# Designing a minibinder against a fungal methyltransferase

The target is a methyltransferase from the Sordariomycetes fungi, or possibly one domain of it. The site of interest spans several beta strands and the helices and loops around them.

Target sequence: MSLPARSDDDTLHPDSYLSQWCKCCFEAGQNLGRPVFPTTEYNNYLAAAGFEGIVEVQCKWPTKAWPRDKHFKELGNWTRANIAGGLDGLSLDYFTRSLGWTAEETRVFCAHTRKDMENPKIHAYWPIYFVYGRKPLTAE

The starting design is a 65-residue minibinder that cannot be placed on the target with any confidence.

Starting sequence: SFSSLTLEQAVQILSDMMGFNVDEEELRRMLEKQVEDDNYVLFVSGPFADELREFIEAMIEALRN

A model of the two together, with the target as the first chain:
């Protein structure tokens, strides 16, 4: 995974379980041969390949309802409600198949990671990027 | 799966999912280009990128029908 959880106020420590989970997901994705691009380089990769009309849309999805702003708080509630169940499934698929973890190790790690996601003192968000562009009409 | 979907409904659904940091006109332009021109390619990044990409692709297919 090239888009780890982040915080703008340093409440997400790089040694936290949530940060470690992101590193494990990145490693597992590389081992499984998934396309992995740094988020800050998608537009550069497309431009180098001759794509036209490149547009990048960046979203910050709070991990939970920790923001004070009503809109971001509601987005955090949506993210928690719709993505919380995906944590175990994603981790079990990636970590057991790619990193050689047991299911039991993975469940324990996910429990710690979930505690970080639900900790109101950790102001974390998921950077989500949508990048689109038009392929050049001429054959490469 | 979408059985019936208008462009305005699709924009509203994505705007609700992405929050206020998203320009609704930009979302509309993205969807229109994807529906009208097969040469437009969408990339999605994040921990749930495959699920989100599949969701958006299903919206685009419904809009084409």
């Amino acid at each position: 995974m090239s888009l780890p959880a982040r915080s703008d106020d340093d409440t997400l420590h790089p040694d936290s379980y949530l940060s470690q989970w992101c590193k494990c997901c990145f490693e597992a994705g590389q081992n499984l041969g998934r396309p992995v691009f740094p988020t800050t380089e998608y537009n550069n990769y497309l431009a180098a390949a001759g794509f036209e009309g490149i547009v990048e849309v960046q979203c910050k999805w709070p991990t939970k309802a920790w923001p004070r702003d009503k809109h971001f708080k509601e987005l955090g509630n949506w993210t928690r409600a719709n993505i919380a169940g995906g944590l175990d499934g994603l981790s079990l698929d990636y970590f057991t198949r790619s990193l050689g973890w047991t299911a039991e190790e993975t469940r324990v790690f996910c429990a710690h990671t979930r505690k970080d996601m639900e900790n109101p003192k950790i102001h974390a968000y998921w950077p989500i990027y949508f990048v689109y562009g038009r392929k050049p009409l001429t054959a490469e | 799966s979408f059985s019936s979907l208008t462009l305005e409904q699709a924009v509203q659904i994505l705007s609700d999912m992405m929050g206020f940091n998203v320009d609704e006109e930009e979302l509309r332009r993205m969807l229109e280009k994807q529906v009208e021109d097969d040469n437009y390619v969408l990339f999605v990044s994040g921990p749930f990128a495959d699920e989100l990409r599949e969701f958006i692709e299903a919206m685009i297919e419904a809009l084409r029908n």

All structures and binding outcomes here are computed predictions, not measurements. Each round changes a few binder residues and is compared with the parent sequence, the best design up to that point. Residues belong to the binder unless labelled as the target's.

Round 1. Met18 to Val, Phe20 to Asn and Gly46 to Tyr reduce predicted target engagement. They put a beta-branched residue in the first helix, take a ring from one loop and add one to another. Neither design has a reliable pose, so contacts cannot explain the loss.

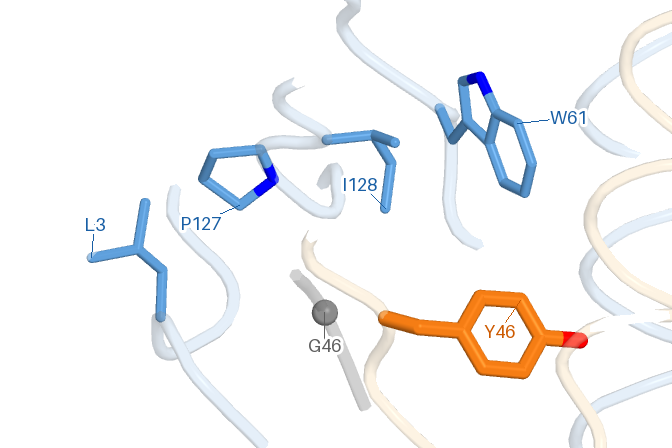
Gly46 to Tyr, with the old residue in gray, the new in orange, and target Trp61, Pro127 and Ile128 in blue. Here and below, any dashes link polar atoms that lie close in one sampled model; some don't hold up in repeat predictions, and the text doesn't count them.

Round 2. Carrying Gly19 to Asn and Phe43 to Thr, the design is predicted to bind more strongly and becomes the parent sequence. A defined pose appears. Loop residue Asn19 rests against target Cys59 and Phe72 and hydrogen-bonds to the backbone of target Lys60. On the binder's strand, Thr43 meets target Tyr42 and pairs backbones with target Val131. Asparagine adds a hydrogen-bonding side chain and threonine suits strands, so either could be responsible.

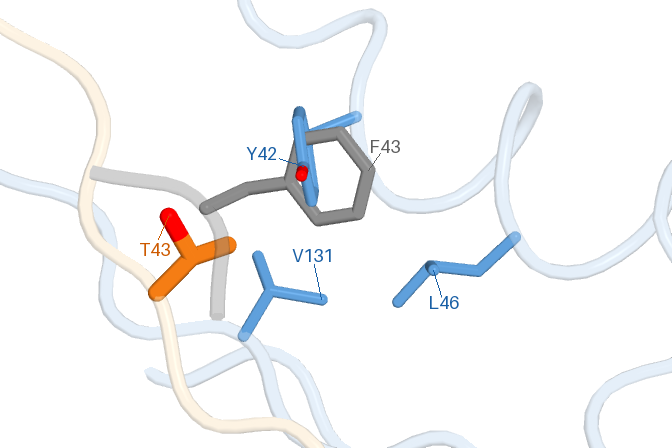
Phe43 to Thr beside target Tyr42, Leu46 and Val131.

Round 3. For Leu27 to Tyr and Val41 to Thr, the prediction is much worse. Val41 sits against target Leu46 and Phe51, while Leu27, in the second helix, only grazes target Tyr132. The variant has no clear pose, perhaps because threonine brings a hydroxyl into a greasy patch, though the larger residue at 27 may contribute.

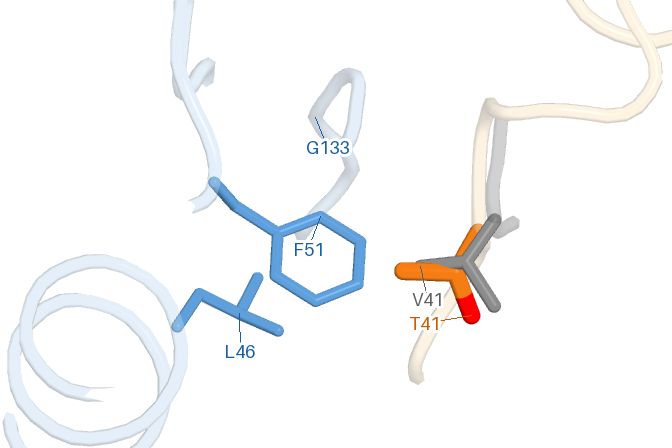
Val41 to Thr with target Leu46, Phe51 and Gly133.

Round 4. With Glu26 to Leu and Leu42 to Asn, the binder is expected to hold the target less firmly. Both original residues engage target Tyr132, Glu26 by a hydrogen bond from the second helix and Leu42 by packing from the strand. Swapping their polar and nonpolar characters plausibly spoils both interactions, and the pose becomes uncertain.

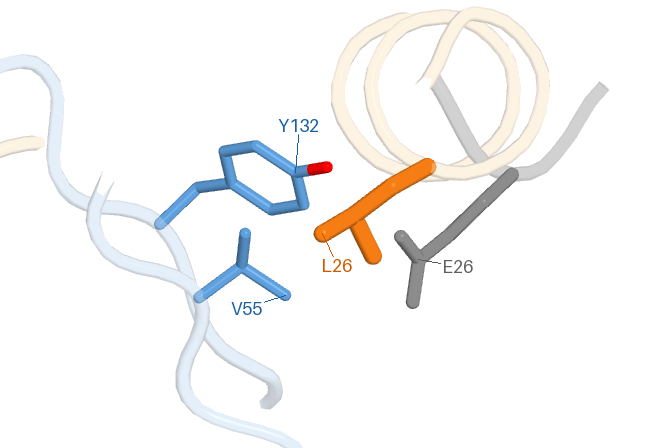
Glu26 to Leu, overlaid on the parent's pose near target Val55 and Tyr132.

Round 5. Following Phe20 to Thr and Asn21 to Tyr, modelled binding is less tight. Loop position 20 trades target His71 for target Cys59, and Tyr21 finds no lasting partner where asparagine brushed target Val57 and Gln58. Farther away, Asp38 loses its salt bridge to target Lys135.

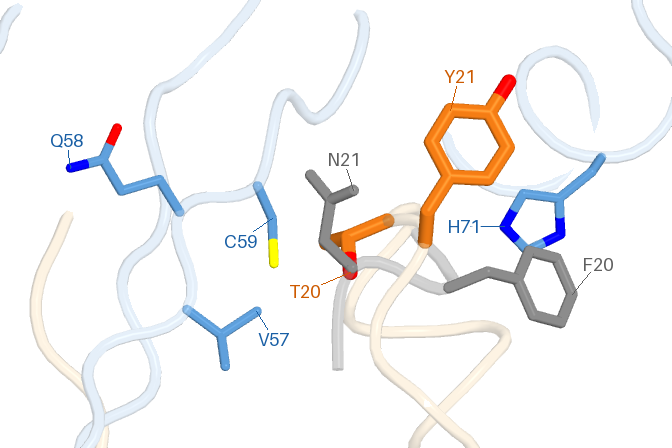
Phe20 to Thr and Asn21 to Tyr among target Val57, Gln58, Cys59 and His71.

Round 6. Predicted binding by the variant with Asn19 to Gln, Phe20 to Met and Leu27 to Phe trails far behind the parent sequence. No dependable pose remains. The longer glutamine may misplace the amide that bonds to target Lys60, and methionine lacks the ring that lay against target His71.

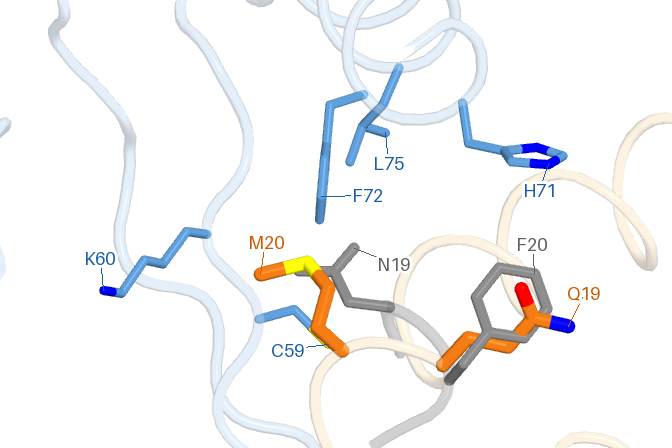
Asn19 to Gln and Phe20 to Met near target Cys59, Lys60, His71 and Phe72.

Round 7. Ser45 to Met, Pro47 to Tyr and Leu52 to Phe sharply reduce computed engagement. In the parent sequence, Ser45 pairs backbones with target Tyr129, Pro47 touches target Phe37 and Trp126, and Leu52 reaches from the third helix to target Trp61 and Ile128. Every replacement is larger, so crowding may be why the pose is lost.

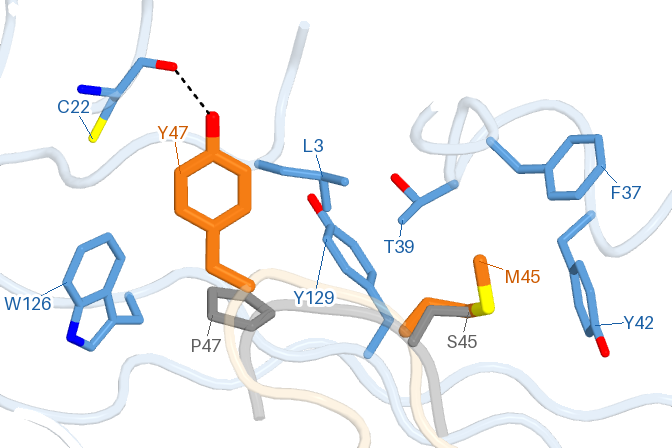
Pro47 to Tyr and Ser45 to Met with target Phe37, Tyr42, Trp126 and Tyr129.

Round 8. Carrying Asp16 to Val, Glu26 to Leu and Ile56 to Val, the design is predicted to be a far weaker binder. Its placement is now unclear. Originally, Asp16 contacts target His71, Glu26 bonds to target Tyr132 and Ile56 leans on target Phe130. Leucine cannot supply that side-chain bond, and valines may unsettle the first and third helices.

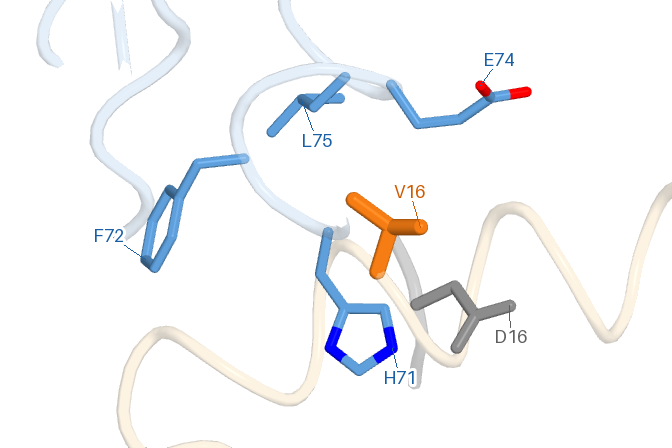
Asp16 to Val beside target His71, Phe72 and Leu75.

Round 9. For Asn19 to Gly and Thr43 to Lys, the computed verdict is much worse, with no settled pose. Glycine removes the side chain that met target Cys59 and Phe72, while lysine puts a long, charged chain where compact threonine met target Tyr42. Either could do the damage.

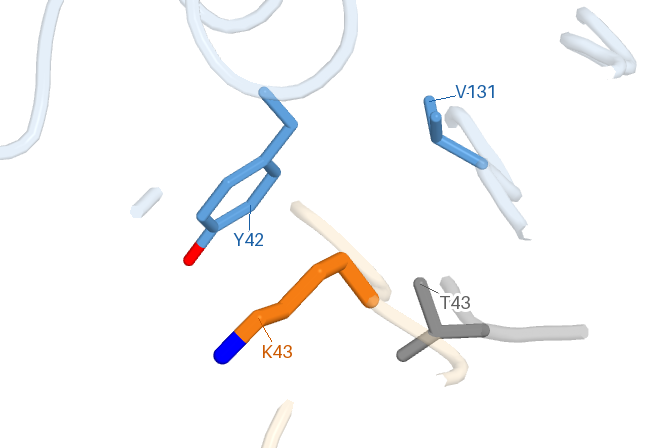
Thr43 to Lys with target Tyr42 and Val131.

Round 10. With Asn19 to Phe and Asn39 to Arg, the binder is expected to hold on about as firmly, so the parent sequence stays. Phe19 shifts to target Pro62. Loop residue Arg39 keeps the backbone pairing with target Lys135 and adds packing against target Arg134 and Leu137, but Met17 leaves target Trp61 and Phe130. Gains and losses may cancel.

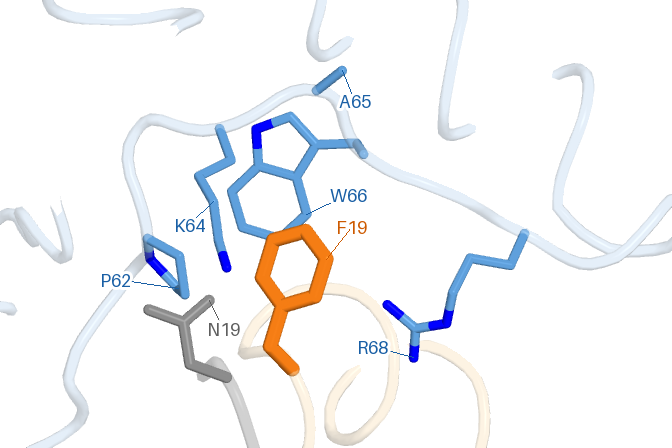
Asn19 to Phe near target Pro62 and Trp66, with the parent overlaid on the variant's pose.

Round 11. Following Phe20 to Leu and Val44 to Ile, the design is predicted to bind less tightly, and its pose becomes doubtful. Both changes preserve hydrophobicity, which suggests that shape matters, whether in the flat Phe20 ring against target His71 or the small Val44 against target Phe130.

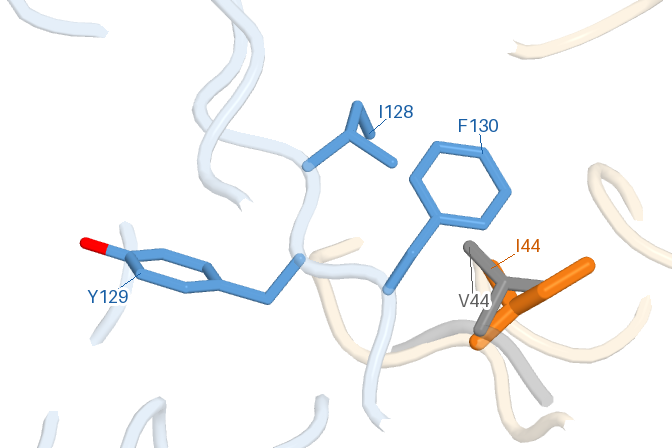
Val44 to Ile alongside target Ile128, Tyr129 and Phe130.

Round 12. Modelled binding with Ser3 to His, Asn21 to Lys and Asn39 to Arg surpasses that of the parent sequence, and all three carry forward. Where Asn21 made only glancing contact, Lys21 lies against target Val57 and bonds to the backbone of target Gln58. Arg39 adds a hydrogen bond to the backbone of target Lys135 and reaches target Leu137, despite the nearby positive charge of target Arg134. Position 3 has no stable contact before or after, so the longer side chains at 21 and 39 are the likelier contributors.

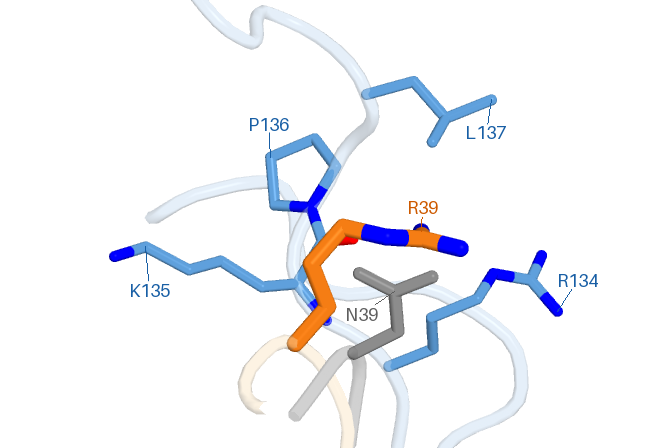
Asn39 to Arg beside target Arg134, Lys135 and Leu137.

Round 13. Leu42 to Asp and Leu52 to Gln greatly reduce predicted engagement, leaving no trustworthy pose. Leu42 covers target Tyr132, and Leu52 covers target Trp61 and Ile128. Charged and polar groups are costly to bury, which probably makes them poor partners for these surfaces.

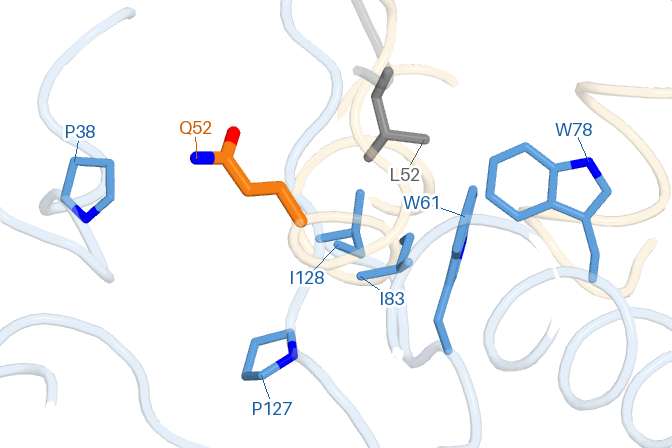
Leu52 to Gln, overlaid on the parent's pose near target Trp61, Trp78 and Ile128.

Round 14. Carrying Phe48 to Thr and Phe55 to Tyr, the design is predicted to bind much as before, and neither change is kept. Loop position 48 goes from packing against target Ile83 to skimming it, while either ring at 55, in the third helix, just brushes target Trp78. This area seems to tolerate some polarity.

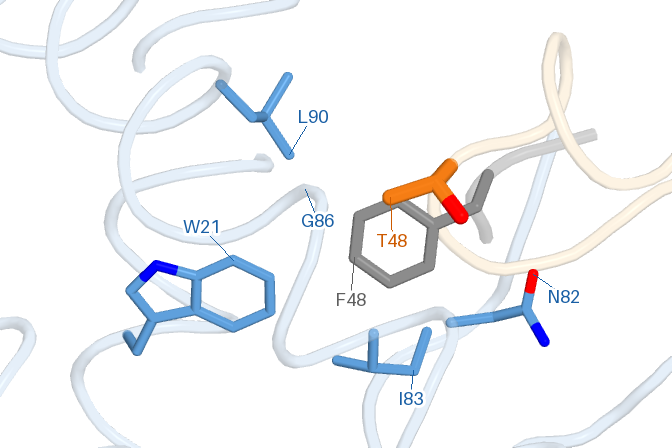
Phe48 to Thr with target Asn82, Ile83 and Gly86.

Round 15. For Asp16 to Thr and Leu42 to Tyr, the prediction is far worse, and the pose is unresolved. Asp16 now only lightly touches target His71 and Leu75, but threonine could weaken its helix. Tyrosine may also be too bulky for leucine's place against target Tyr132.

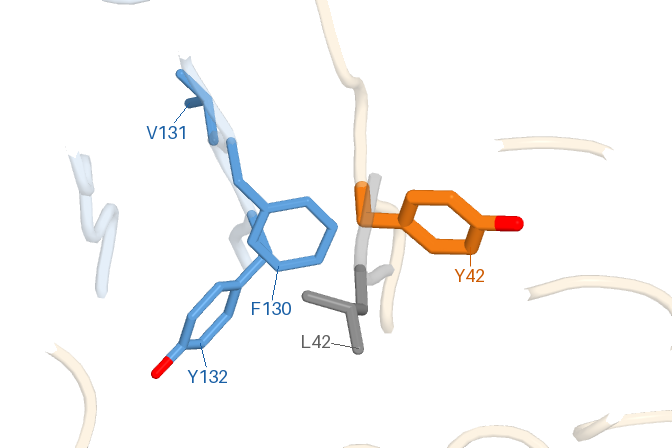
Leu42 to Tyr beside target Phe130, Val131 and Tyr132.

Round 16. With Met17 to Trp and Val41 to Tyr, the binder is expected to hold the target more firmly, making this the new parent sequence. Trp17, in the first helix, keeps methionine's contacts with target Trp61 and Phe130 and adds target Trp78. Tyr41 retains target Phe51 and the backbone pairing with target Gly133, and picks up target Leu46, which valine had stopped reaching. The larger rings plausibly cover these hydrophobic patches more fully, though their contributions cannot be separated.

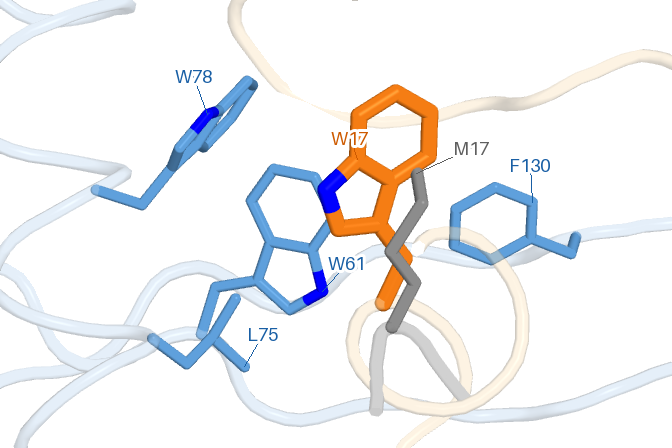
Met17 to Trp among target Trp61, Leu75, Trp78 and Phe130.

Round 17. Following Leu42 to Gly and Phe48 to Met, computed binding is much less tight, with no convincing pose. Phe48 lay against target Ile83 and Trp126, but its earlier tolerance of threonine points suspicion toward Gly42. Glycine favors strands poorly and offers target Tyr132 no side chain.

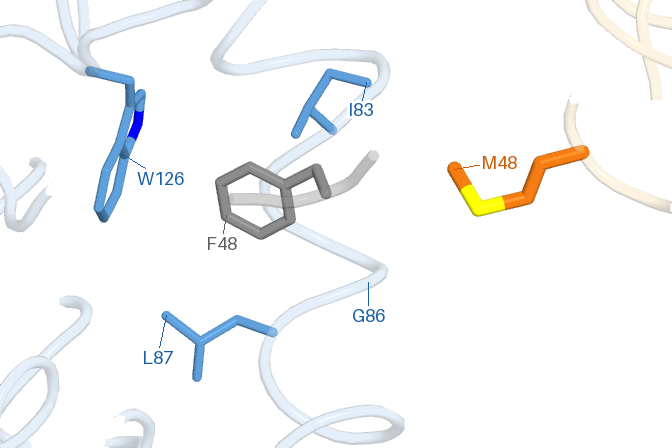
Phe48 to Met, overlaid on the parent's pose near target Ile83 and Trp126.

Round 18. Predicted binding with Asn19 to Gly and Thr43 to Phe falls far short of the parent sequence. In this reversal of round 2, Gly19 loses its hold on the target, and Met18 leaves target Val57 and Tyr132. Phe43 keeps threonine's contacts and even adds target Leu46, hinting that the loss arises mainly in the loop.

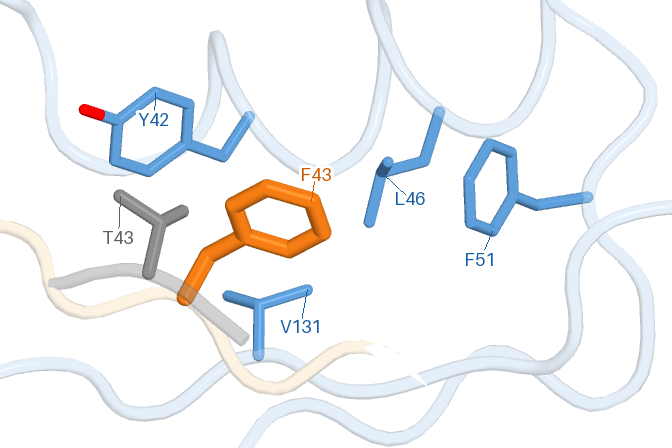
Thr43 to Phe with target Tyr42, Leu46 and Val131.

Round 19. Met18 to Leu, Asn19 to Gly and Thr43 to Lys steeply reduce modelled engagement, and the binder cannot be reliably placed. Branched leucine may fit differently from Met18 among target Val57, Phe130 and Tyr132, but the other two changes were enough for a large loss in round 9.

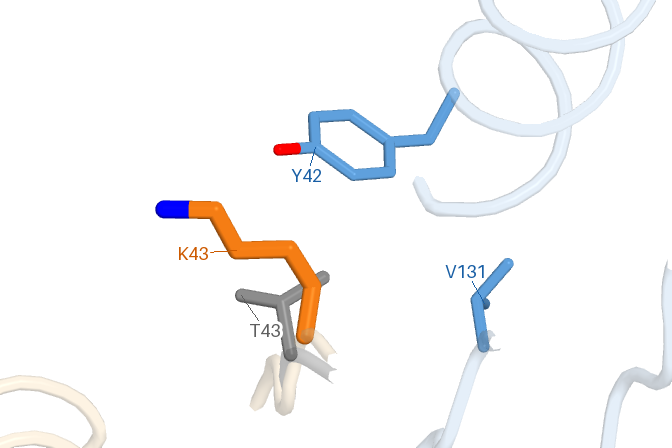
Thr43 to Lys next to target Tyr42 and Val131.

The best design is the one from round 16, predicted to bind far better than the start. It carries His3, Trp17, Asn19, Lys21, Arg39, Tyr41 and Thr43.

Final sequence: SFHSLTLEQAVQILSDWMNFKVDEEELRRMLEKQVEDDRYYLTVSGPFADELREFIEAMIEALRN

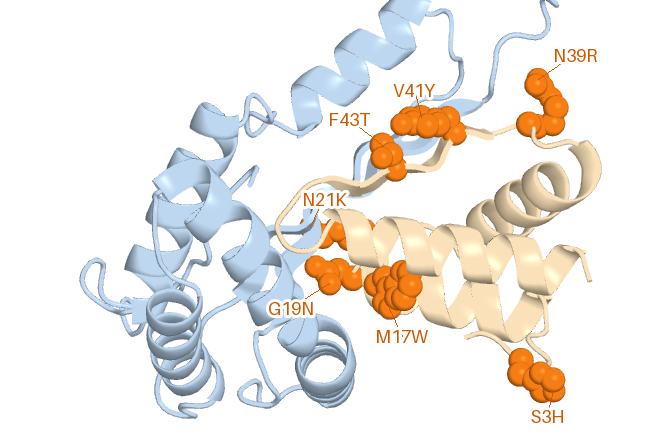
The final complex, with the target in pale blue, the binder in pale orange and side chains that differ from the start as orange spheres.

What does this target want? Changes always came in groups, so preferences at single positions are inferences. The predictions favor a binder that extends the target's sheet, with positions 39, 41, 43 and 45 pairing backbones with target Lys135, Gly133, Val131 and Tyr129. Along that stretch they favor a long arginine at 39, an aromatic ring at 41, leucine at 42 and compact residues from 43 to 45.

Around the strand, they favor hydrophobic cover for the target's aromatic residues, supplied by Trp17, Met18 and Leu52, with Phe20 against target His71. Asn19, Lys21 and Glu26 add hydrogen bonds, although phenylalanine at 19 is tolerated alongside Arg39.

The predictions argue against glycine at 19, beta-branched residues at 16 and leucine at 26. They also discourage replacing Phe20, Leu42 or Leu52, since every variant that does so is computed to bind less well.